User: An exposed tryptophan on a strand gives this target's binding face its most distinctive feature, with glutamines, small greasy residues and an arginine around it. The target is a thioesterase from Oceanospirillales, possibly one domain of a longer protein. Target sequence: MQNHEIDHYGHVNNGVYLDWLQQTGWAHVCQLGLSLELYQQLDRALVVHRHELDYLAPAYKDDALVMATWLVKFDRLSVFRCFQLQRLSDRKTLFRAYSHYVCTRMSNGKACRLPQEFLAAYRQASEV
The binder is a nanobody. Starting binder sequence: EVQLVESGGGLVQAGGSLRLSCVASGIRMLAGAIAWYRQPPGNERDWVATIVFEEIYYADSVKGRFTVSRDNAKNTLYLQMNSLEPEDTATYYCWDLRRKIWGQGTLVTVSS

Folding the sequences together gives this model.
């Protein structure tokens, strides 16, 4: 945890959680085999349409924290994802998010259908 | 039904090694955030280690001695425990962070 991530009162800055959830979501799709190269090859991006963020309790410097993420649902254009940030010492949920992504073409930014490669990975990730 | 089942516990002498397994059913370990906790006799459950995708985090008390690994084909999380000390005596549990589910636990006893 870097010093610019800590606010004046010694709390983790609330803005940092958005950065962390983006990193966590990317780590998940990479684990599913959806590399940046594949996104570029298929001319696709997932663009954030909406984040719904709940700040449930503060996190402090030196807290051991883990962000978990999973897919909730998806259709031809959209992917919906949940996040939870948990403190490891007491397993308290400090932050959660519900995020809506829309598939677009990388080249022109217009909405388009999710490619079959993404849908196959998402189906596998959604099994139980 | 989602279940976590730990195994591999037993009696071991100080300095020894032991490998614990946590087998999941009803979930896929690949997509999960799974942790190991331990409960020494008469105490609360303490965090040991957590794996999220490919990132692994350890409590300071076990760094360098314990190693977490995952076998996705067997839907199993492992805890390799080396250089065991009597203070490592505890019941060891898996914890699924998303679903907030514990396994049954497996007892590890480290003797002098």
């Amino acid at each position: 945890m870097q010093n610019h991530e800590i606010d004046h009162y010694g709390h983790v800055n609330n803005g940092v959680y958005l950065d962390w959830l983006q990193q966590t979501g990317w780590a998940h799709v990479c684990q599913l085999g959806l590399s940046l190269e594949l996104y570029q090859q298929l001319d696709r991006a997932l663009v954030v349409h909406r984040h719904e963020l709940d700040y449930l309790a503060p996190a402090y410097k030196d807290d051991a924290l883990v962000m978990a993420t999973w897919l909730v649902k998806f259709d031809r254009l959209s992917v919906f994802r949940c996040f939870q940030l948990q403190r490891l010492s007491d397993r308290k949920t400090l932050f959660r998010a519900y995020s809506h992504y829309v598939c677009t073409r990388m080249s022109n930014g217009k909405a388009c259908r999710l490619p079959q490669e993404f849908l196959a990975a998402y189906r596998q990730a959604s099994e139980v | 039904e989602v279940q976590l089942v730990e195994s591999g516990g037993g009696l071991v002498q100080a300095g020894g090694s032991l490998r614990l397994s946590c087998v999941a059913s009803g979930i896929r370990m690949l997509a999960g955030a799974i942790a190991w906790y331990r409960q020494p006799p008469g105490n609360e459950r303490d965090w040991v280690a957590t794996i999220v995708f490919e990132e692994i985090y350890y409590a300071d008390s076990v760094k360098g001695r314990f190693t977490v690994s995952r076998d996705n084909a067997k839907n199993t999380l492992y805890l390799q425990m080396n250089s065991l000390e009597p203070e490592d005596t505890a019941t060891y549990y898996c914890w699924d962070l998303r679903r907030k589910i514990w396994g049954q636990g497996t007892l590890v006893t480290v003797s002098s």
How should I read the changes made to it?

Reply: Number both chains sequentially from the first residue shown; this is not an antibody numbering scheme. The structures and the effects on binding all come from computer predictions, reasonable guesses at best, and none has been measured. Each variant is compared with the running best and replaces it only by scoring above it.

In the starting model, the binder's Arg98 in CDR3 rests on that tryptophan, Trp70. Arg28 in CDR1 pairs with the target's Glu127, Phe53 in CDR2 covers His28, Gln31 and Thr69, and Trp95 in CDR3 meets Gln86 and Arg91.

User: Take Phe53→Val in CDR2 together with Leu97→Val in CDR3. What happens?

Reply: The variant scores level with the starting design, which stays the running best. Phe53 lies over the target's His28, Gln31 and Thr69; Val53 touches Ala27 and Gln31, and its backbone hydrogen-bonds to Gln31. Val97 keeps Leu97's contacts with Val66 and Gln86, adding Ala68 and a backbone hydrogen bond to Gln86. Perhaps the smaller side chain at 53 gives up what the new bonds bring, but the pair can't be separated here.

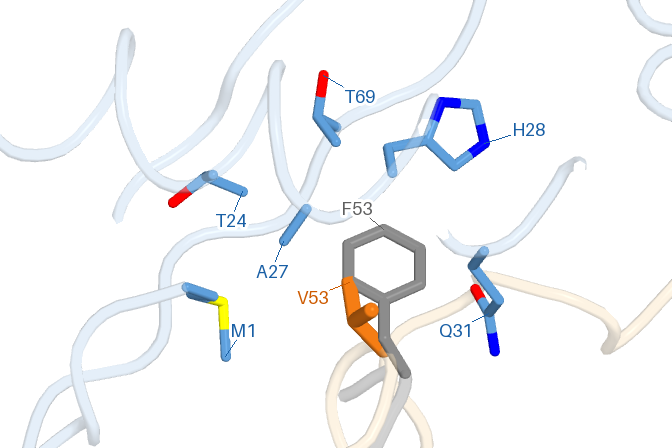
Phe53→Val near the target's Met1, Thr24, Ala27, His28, Gln31 and Thr69, with the old side chain gray, the new one orange and target residues blue. Here and below, any dashes link polar atoms that lie close in one sampled model; a bond that most other predictions lack is treated as absent in the text.

User: And Arg98→Tyr with Arg99→Leu, both in CDR3?

Reply: This variant scores far below the running best. Arg98 starts out against the target's Trp70, while Arg99 has no lasting target contact. With both replaced, the model can't place the binder reliably, so there are no new contacts to interpret. Losing two positive charges may matter, but neither change can be blamed alone.

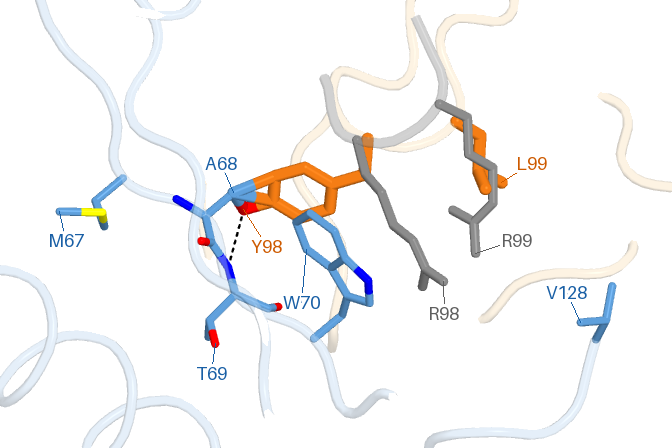
Arg98→Tyr and Arg99→Leu near the target's Met67, Ala68, Thr69, Trp70 and Val128.

User: What does Arg28→Ile do in CDR1?

Reply: It is expected to reduce affinity. Arg28 forms a salt bridge with the target's Glu127; Ile28 lies against Val128 instead. An uncharged side chain can't replace that charge pairing, which probably explains the drop.

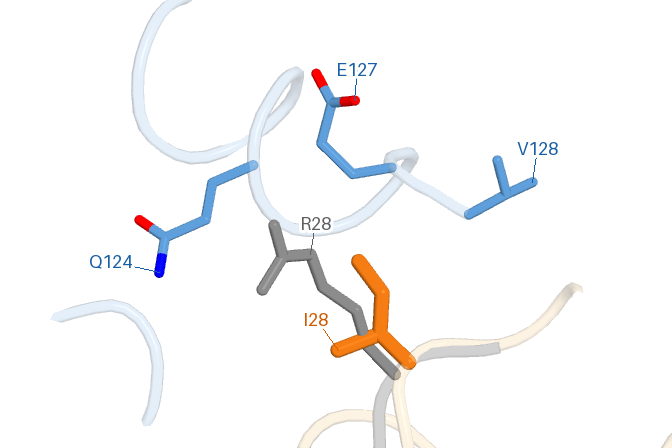
Arg28→Ile near the target's Gln124, Glu127 and Val128.

User: Now Tyr57→Met, at the edge of CDR2?

Reply: This one scores above the starting design and becomes the running best, so Met57 is carried forward. The contacts are light on both sides of the change: Tyr57 grazes the target's Val66, and Met57 grazes Leu65 and Leu88. A greasy, flexible side chain plausibly suits those neighbors, though such slight contacts don't fully account for the gain.

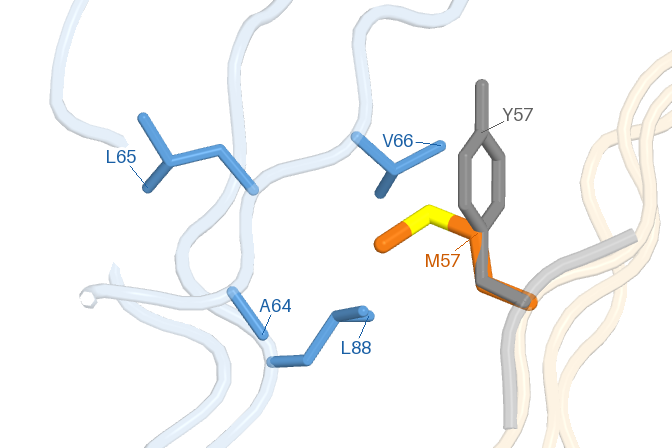
Tyr57→Met near the target's Ala64, Leu65, Val66 and Leu88.

User: With Met57 in place, what about Leu30→Lys in CDR1?

Reply: Affinity is expected to stay about the same. Leu30 only brushes the target's Gln31, whereas Lys30 lies against it, and the binder's Glu54 gains a hydrogen bond to the same glutamine. The contacts look richer, and they don't explain why the prediction fails to improve.

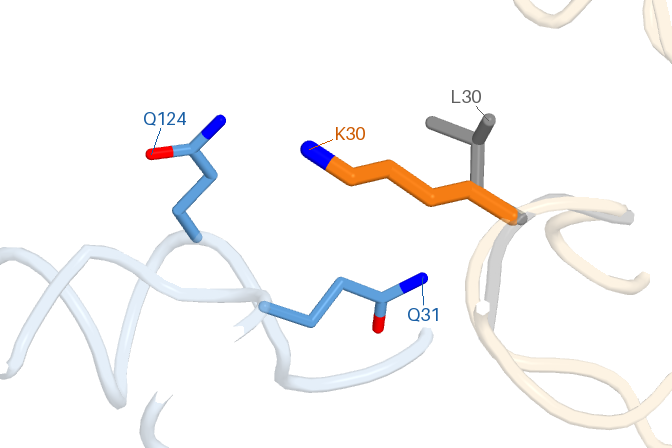
Leu30→Lys near the target's Gln31 and Gln124.

User: Thr50→Ile puts a greasier residue in CDR2. How does it fare?

Reply: It scores level with the running best. Thr50 sits against the target's Leu88; Ile50 reaches both Leu88 and Val66, but the binder's Val52 lets go of Val66. The gain and the loss may simply offset each other.

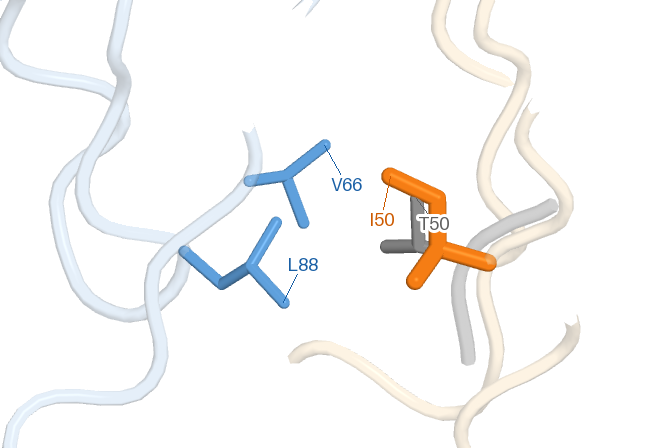
Thr50→Ile near the target's Val66 and Leu88.

User: Does Thr50→Phe, larger still, behave the same way?

Reply: No, it scores below the running best. Phe50 touches the same two target residues as Ile50, Val66 and Leu88, so the list of contacts doesn't explain the difference. The ring's bulk may fit poorly here.

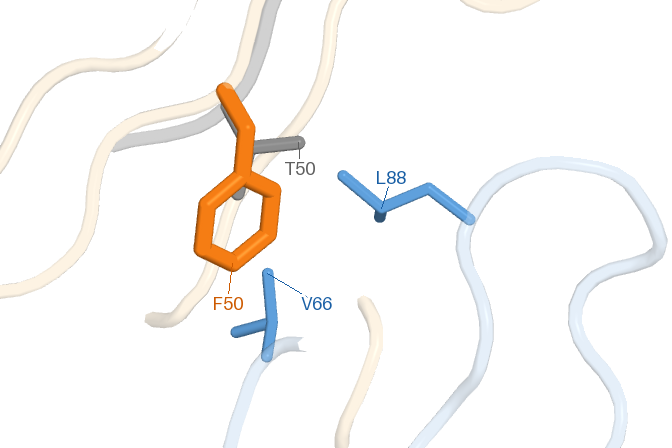
Thr50→Phe near the target's Val66 and Leu88.

User: Back in CDR1, what about Leu30→Asn?

Reply: No real change is expected. In place of Leu30's light touch on the target's Gln31, Asn30 makes a hydrogen bond to it through its backbone. Like lysine, this polar residue seems tolerated without being rewarded.

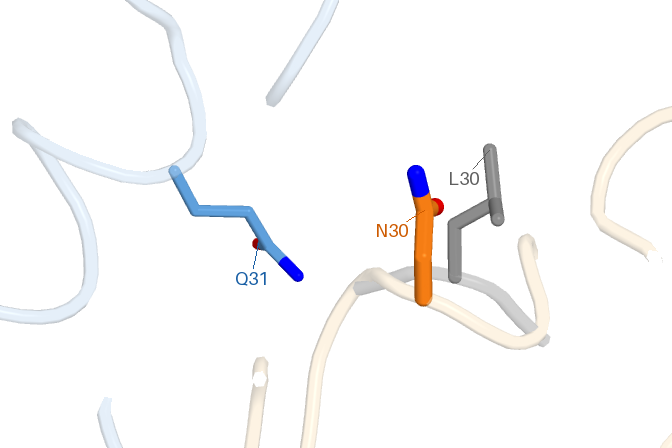
Leu30→Asn near the target's Gln31.

User: Leu97→Val appeared earlier beside a change at 53. What does it do alone?

Reply: Alone, and with Met57 present, it is expected to enhance affinity, and it joins Met57 in the running best. Val97 still rests against the target's Val66 and Gln86, and its backbone now hydrogen-bonds to Gln86. That added bond is a likely reason. The earlier pair may have been held back by Val53, although the background also differed at position 57.

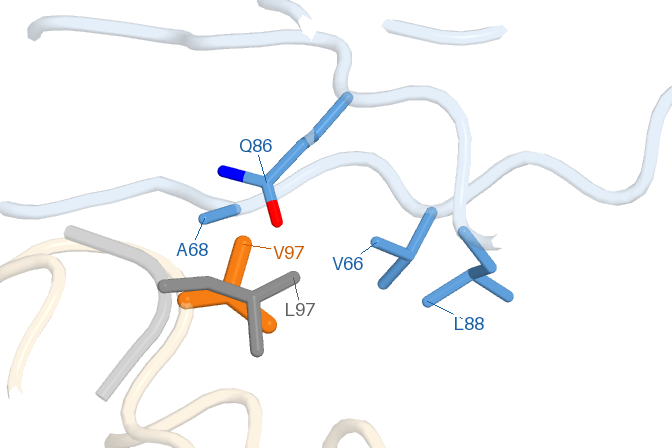
Leu97→Val near the target's Val66, Ala68, Gln86 and Leu88.

User: Ala35 has no lasting target contact. Could Ala35→Met, in CDR1, add one?

Reply: It adds contacts yet scores below the running best. Met35 reaches the target's Val66 and Leu88, and Val97 picks up Ala68. In exchange, Thr50 loses both Val66 and Leu88, and Leu30 loses its backbone hydrogen bond to Gln31. The longer side chain probably crowds out contacts that were already there.

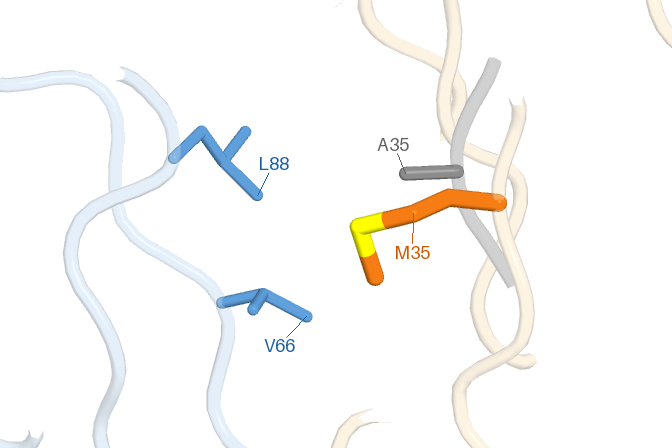
Ala35→Met near the target's Val66 and Leu88.

User: Suppose Arg28→Gly in CDR1 is combined with Arg98→Ala in CDR3?

Reply: The pair scores far below the running best, and the whole binder shifts in the model. In this running best, Arg28 only grazes the target's Gln124 and Val128, and Gly28 keeps just a light touch on Val128. Ala98 still sits against Trp70, as Arg98 does. Removing two positive charges may hurt, but the shares of the two changes are unknown.

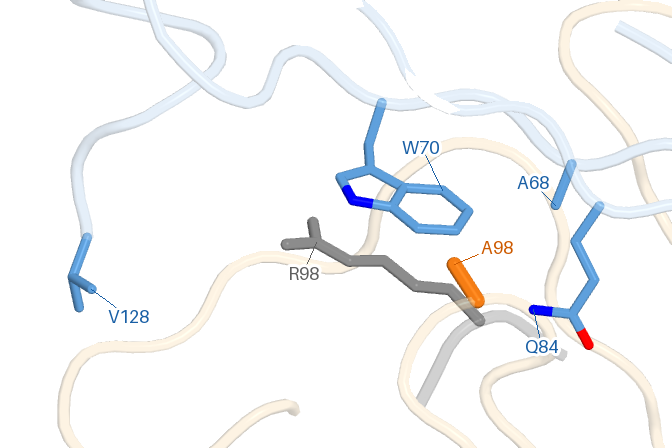
Arg98→Ala near the target's Ala68, Trp70, Gln84 and Val128.

User: What if Leu30→Phe brings an aromatic ring to CDR1?

Reply: It scores about level with the running best. Leu30's backbone hydrogen bond to the target's Gln31 disappears, and Phe30 finds no lasting contact of its own. Since the score holds, that bond probably counts for little by itself.

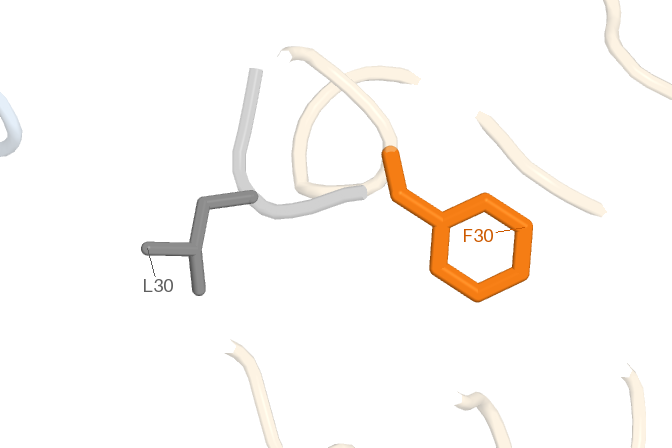
Leu30→Phe, with the old binder laid onto the new pose; no target residue is close enough to be drawn.

User: Try Leu30→Tyr together with its neighbor, Ala31→Leu.

Reply: This variant is expected to enhance affinity and becomes the running best, carrying Tyr30 and Leu31 forward with Met57 and Val97. Tyr30 keeps the backbone hydrogen bond to the target's Gln31 and also lies against it. Ala31 merely grazes the target, while Leu31 settles against Gln31, Leu32 and Ala125. Glu54 gains contact and a hydrogen bond with Gln31, though Val52 loses Val66 and Phe53 loses Thr69. Other changes at 30 made little difference, which hints at Leu31's greasy contacts, but the pair was not split.

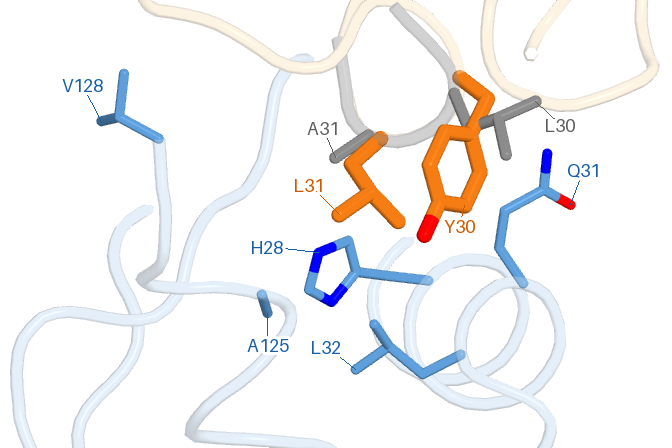
Ala31→Leu and Leu30→Tyr near the target's His28, Gln31, Leu32, Ala125 and Val128.

User: Would Gly26→Lys, early in CDR1, add anything?

Reply: Affinity is expected to hold steady. Both Gly26 and Lys26 only skim the target's Val128. The added charge finds no partner in the model, which fits the flat result.

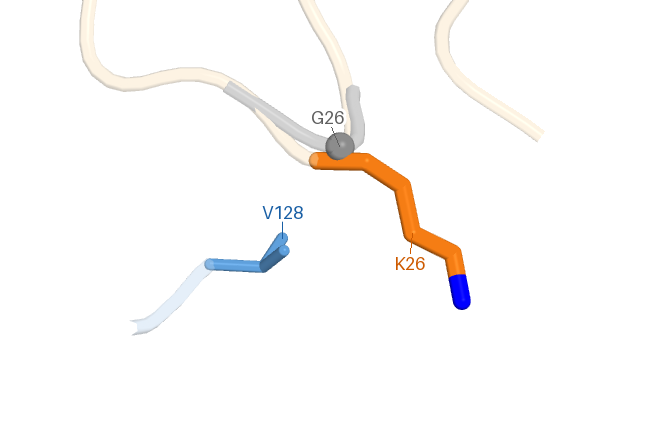
Gly26→Lys near the target's Val128.

User: What about Phe53→Glu in CDR2?

Reply: It scores far below the running best. Phe53 rests against the target's Ala27, His28 and Gln31; Glu53 just skims Thr24, Gln31 and Thr69. Nearby contacts go too: Tyr30 loses its backbone hydrogen bond to Gln31, and Leu31 and Glu54 come away from that residue. A charged side chain is probably a poor stand-in for a greasy ring here.

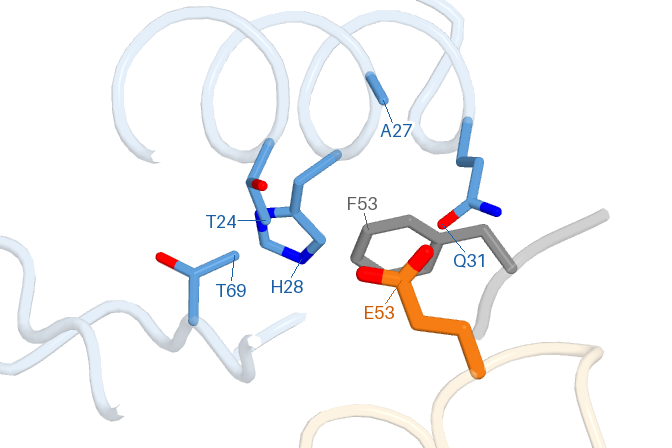
Phe53→Glu near the target's Thr24, Ala27, His28, Gln31 and Thr69.

User: And Met57→Val in CDR2 with Trp95→Gln in CDR3?

Reply: Together they are expected to reduce affinity. Trp95 hydrogen-bonds to the target's Gln86 and lies against Gln86 and Arg91, while Gln95 only grazes the two. Val57 loses Met57's light contacts with Leu65 and Leu88. Elsewhere, Thr50 loses Leu88 and Val97 loses Val66. The loss of the broad aromatic surface is a plausible cause, but the changes came as a pair.

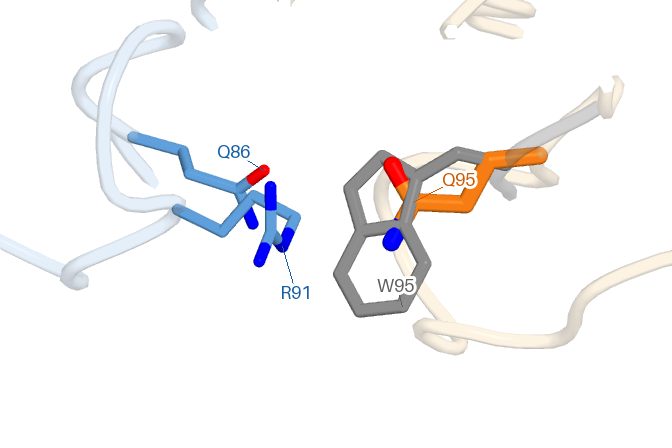
Trp95→Gln near the target's Gln86 and Arg91.

User: Val52 touches the target only lightly. Does Val52→Asp, in CDR2, matter?

Reply: Yes, the variant scores far below the running best. Val52 grazes the target's Val66 and Met67, and with Asp52 the model no longer gives a dependable placement. A negative charge facing greasy neighbors is the likely problem.

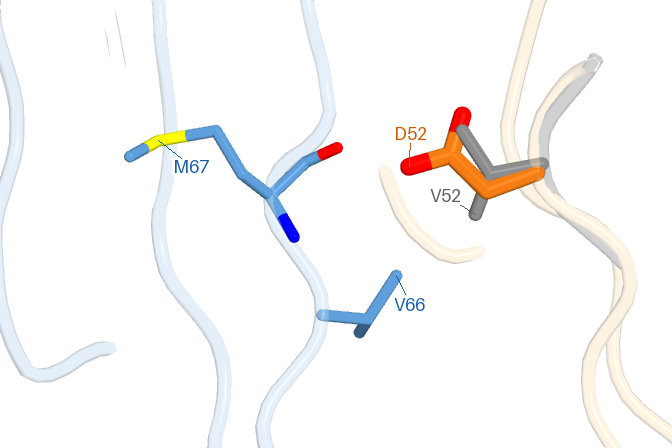
Val52→Asp near the target's Val66 and Met67, with the variant laid onto the earlier design's pose.

User: How about Arg28→His in CDR1 with Trp95→Gly in CDR3?

Reply: The pair scores far below the running best. Arg28 hydrogen-bonds to the backbone of the target's Gln124 and forms a salt bridge with Glu127; Trp95 holds Gln86 and Arg91. After both changes the binder can't be placed with confidence. Glycine has no side chain to replace the tryptophan's, but histidine's share of the damage can't be told apart.

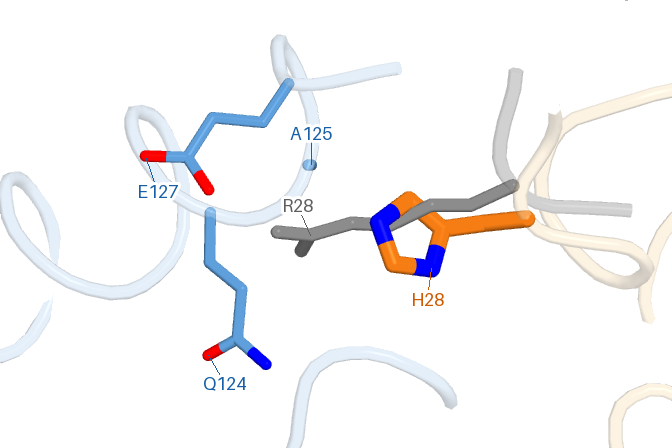
Arg28→His near the target's Gln124, Ala125 and Glu127.

User: Which design comes out best overall?

Reply: The one carrying Tyr57→Met, Leu97→Val, Leu30→Tyr and Ala31→Leu. It scores far above the starting design, with a confidently predicted interface. Final binder sequence: EVQLVESGGGLVQAGGSLRLSCVASGIRMYLGAIAWYRQPPGNERDWVATIVFEEIMYADSVKGRFTVSRDNAKNTLYLQMNSLEPEDTATYYCWDVRRKIWGQGTLVTVSS

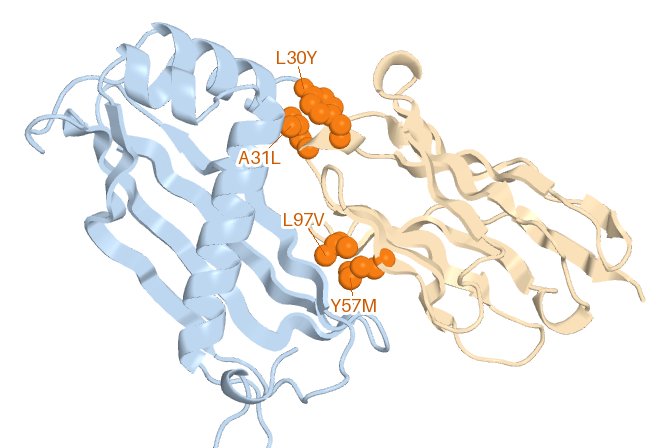
The whole final complex, with the target pale blue, the binder pale orange and the side chains that differ from the start shown as orange spheres.

User: What, then, does this target want from a binder?

Reply: The predictions favor a positive charge at 28, near the target's Glu127: isoleucine scores lower, and glycine and histidine do badly in pairs. They favor a greasy residue at 31, against Gln31, Leu32 and Ala125, though its gain came jointly with Tyr30. Position 30 itself is forgiving.

In CDR2, keep 53 greasy, ideally aromatic, over Ala27, His28 and Gln31, and avoid acid there and at 52. Position 50 accepts threonine or isoleucine but not phenylalanine, and methionine at 57 is favored over tyrosine. Keep 35 small.

In CDR3, valine at 97 suits Val66 and Gln86. Tryptophan at 95, against Gln86 and Arg91, and arginine at 98, on Trp70, look worth keeping, although both were changed only in pairs. Tyr37, Trp47, Glu54, Lys100 and Trp102 also touch the target in the final model, but no change tests them.

More contacts don't guarantee a better prediction. Favor those that leave their neighbors' contacts intact.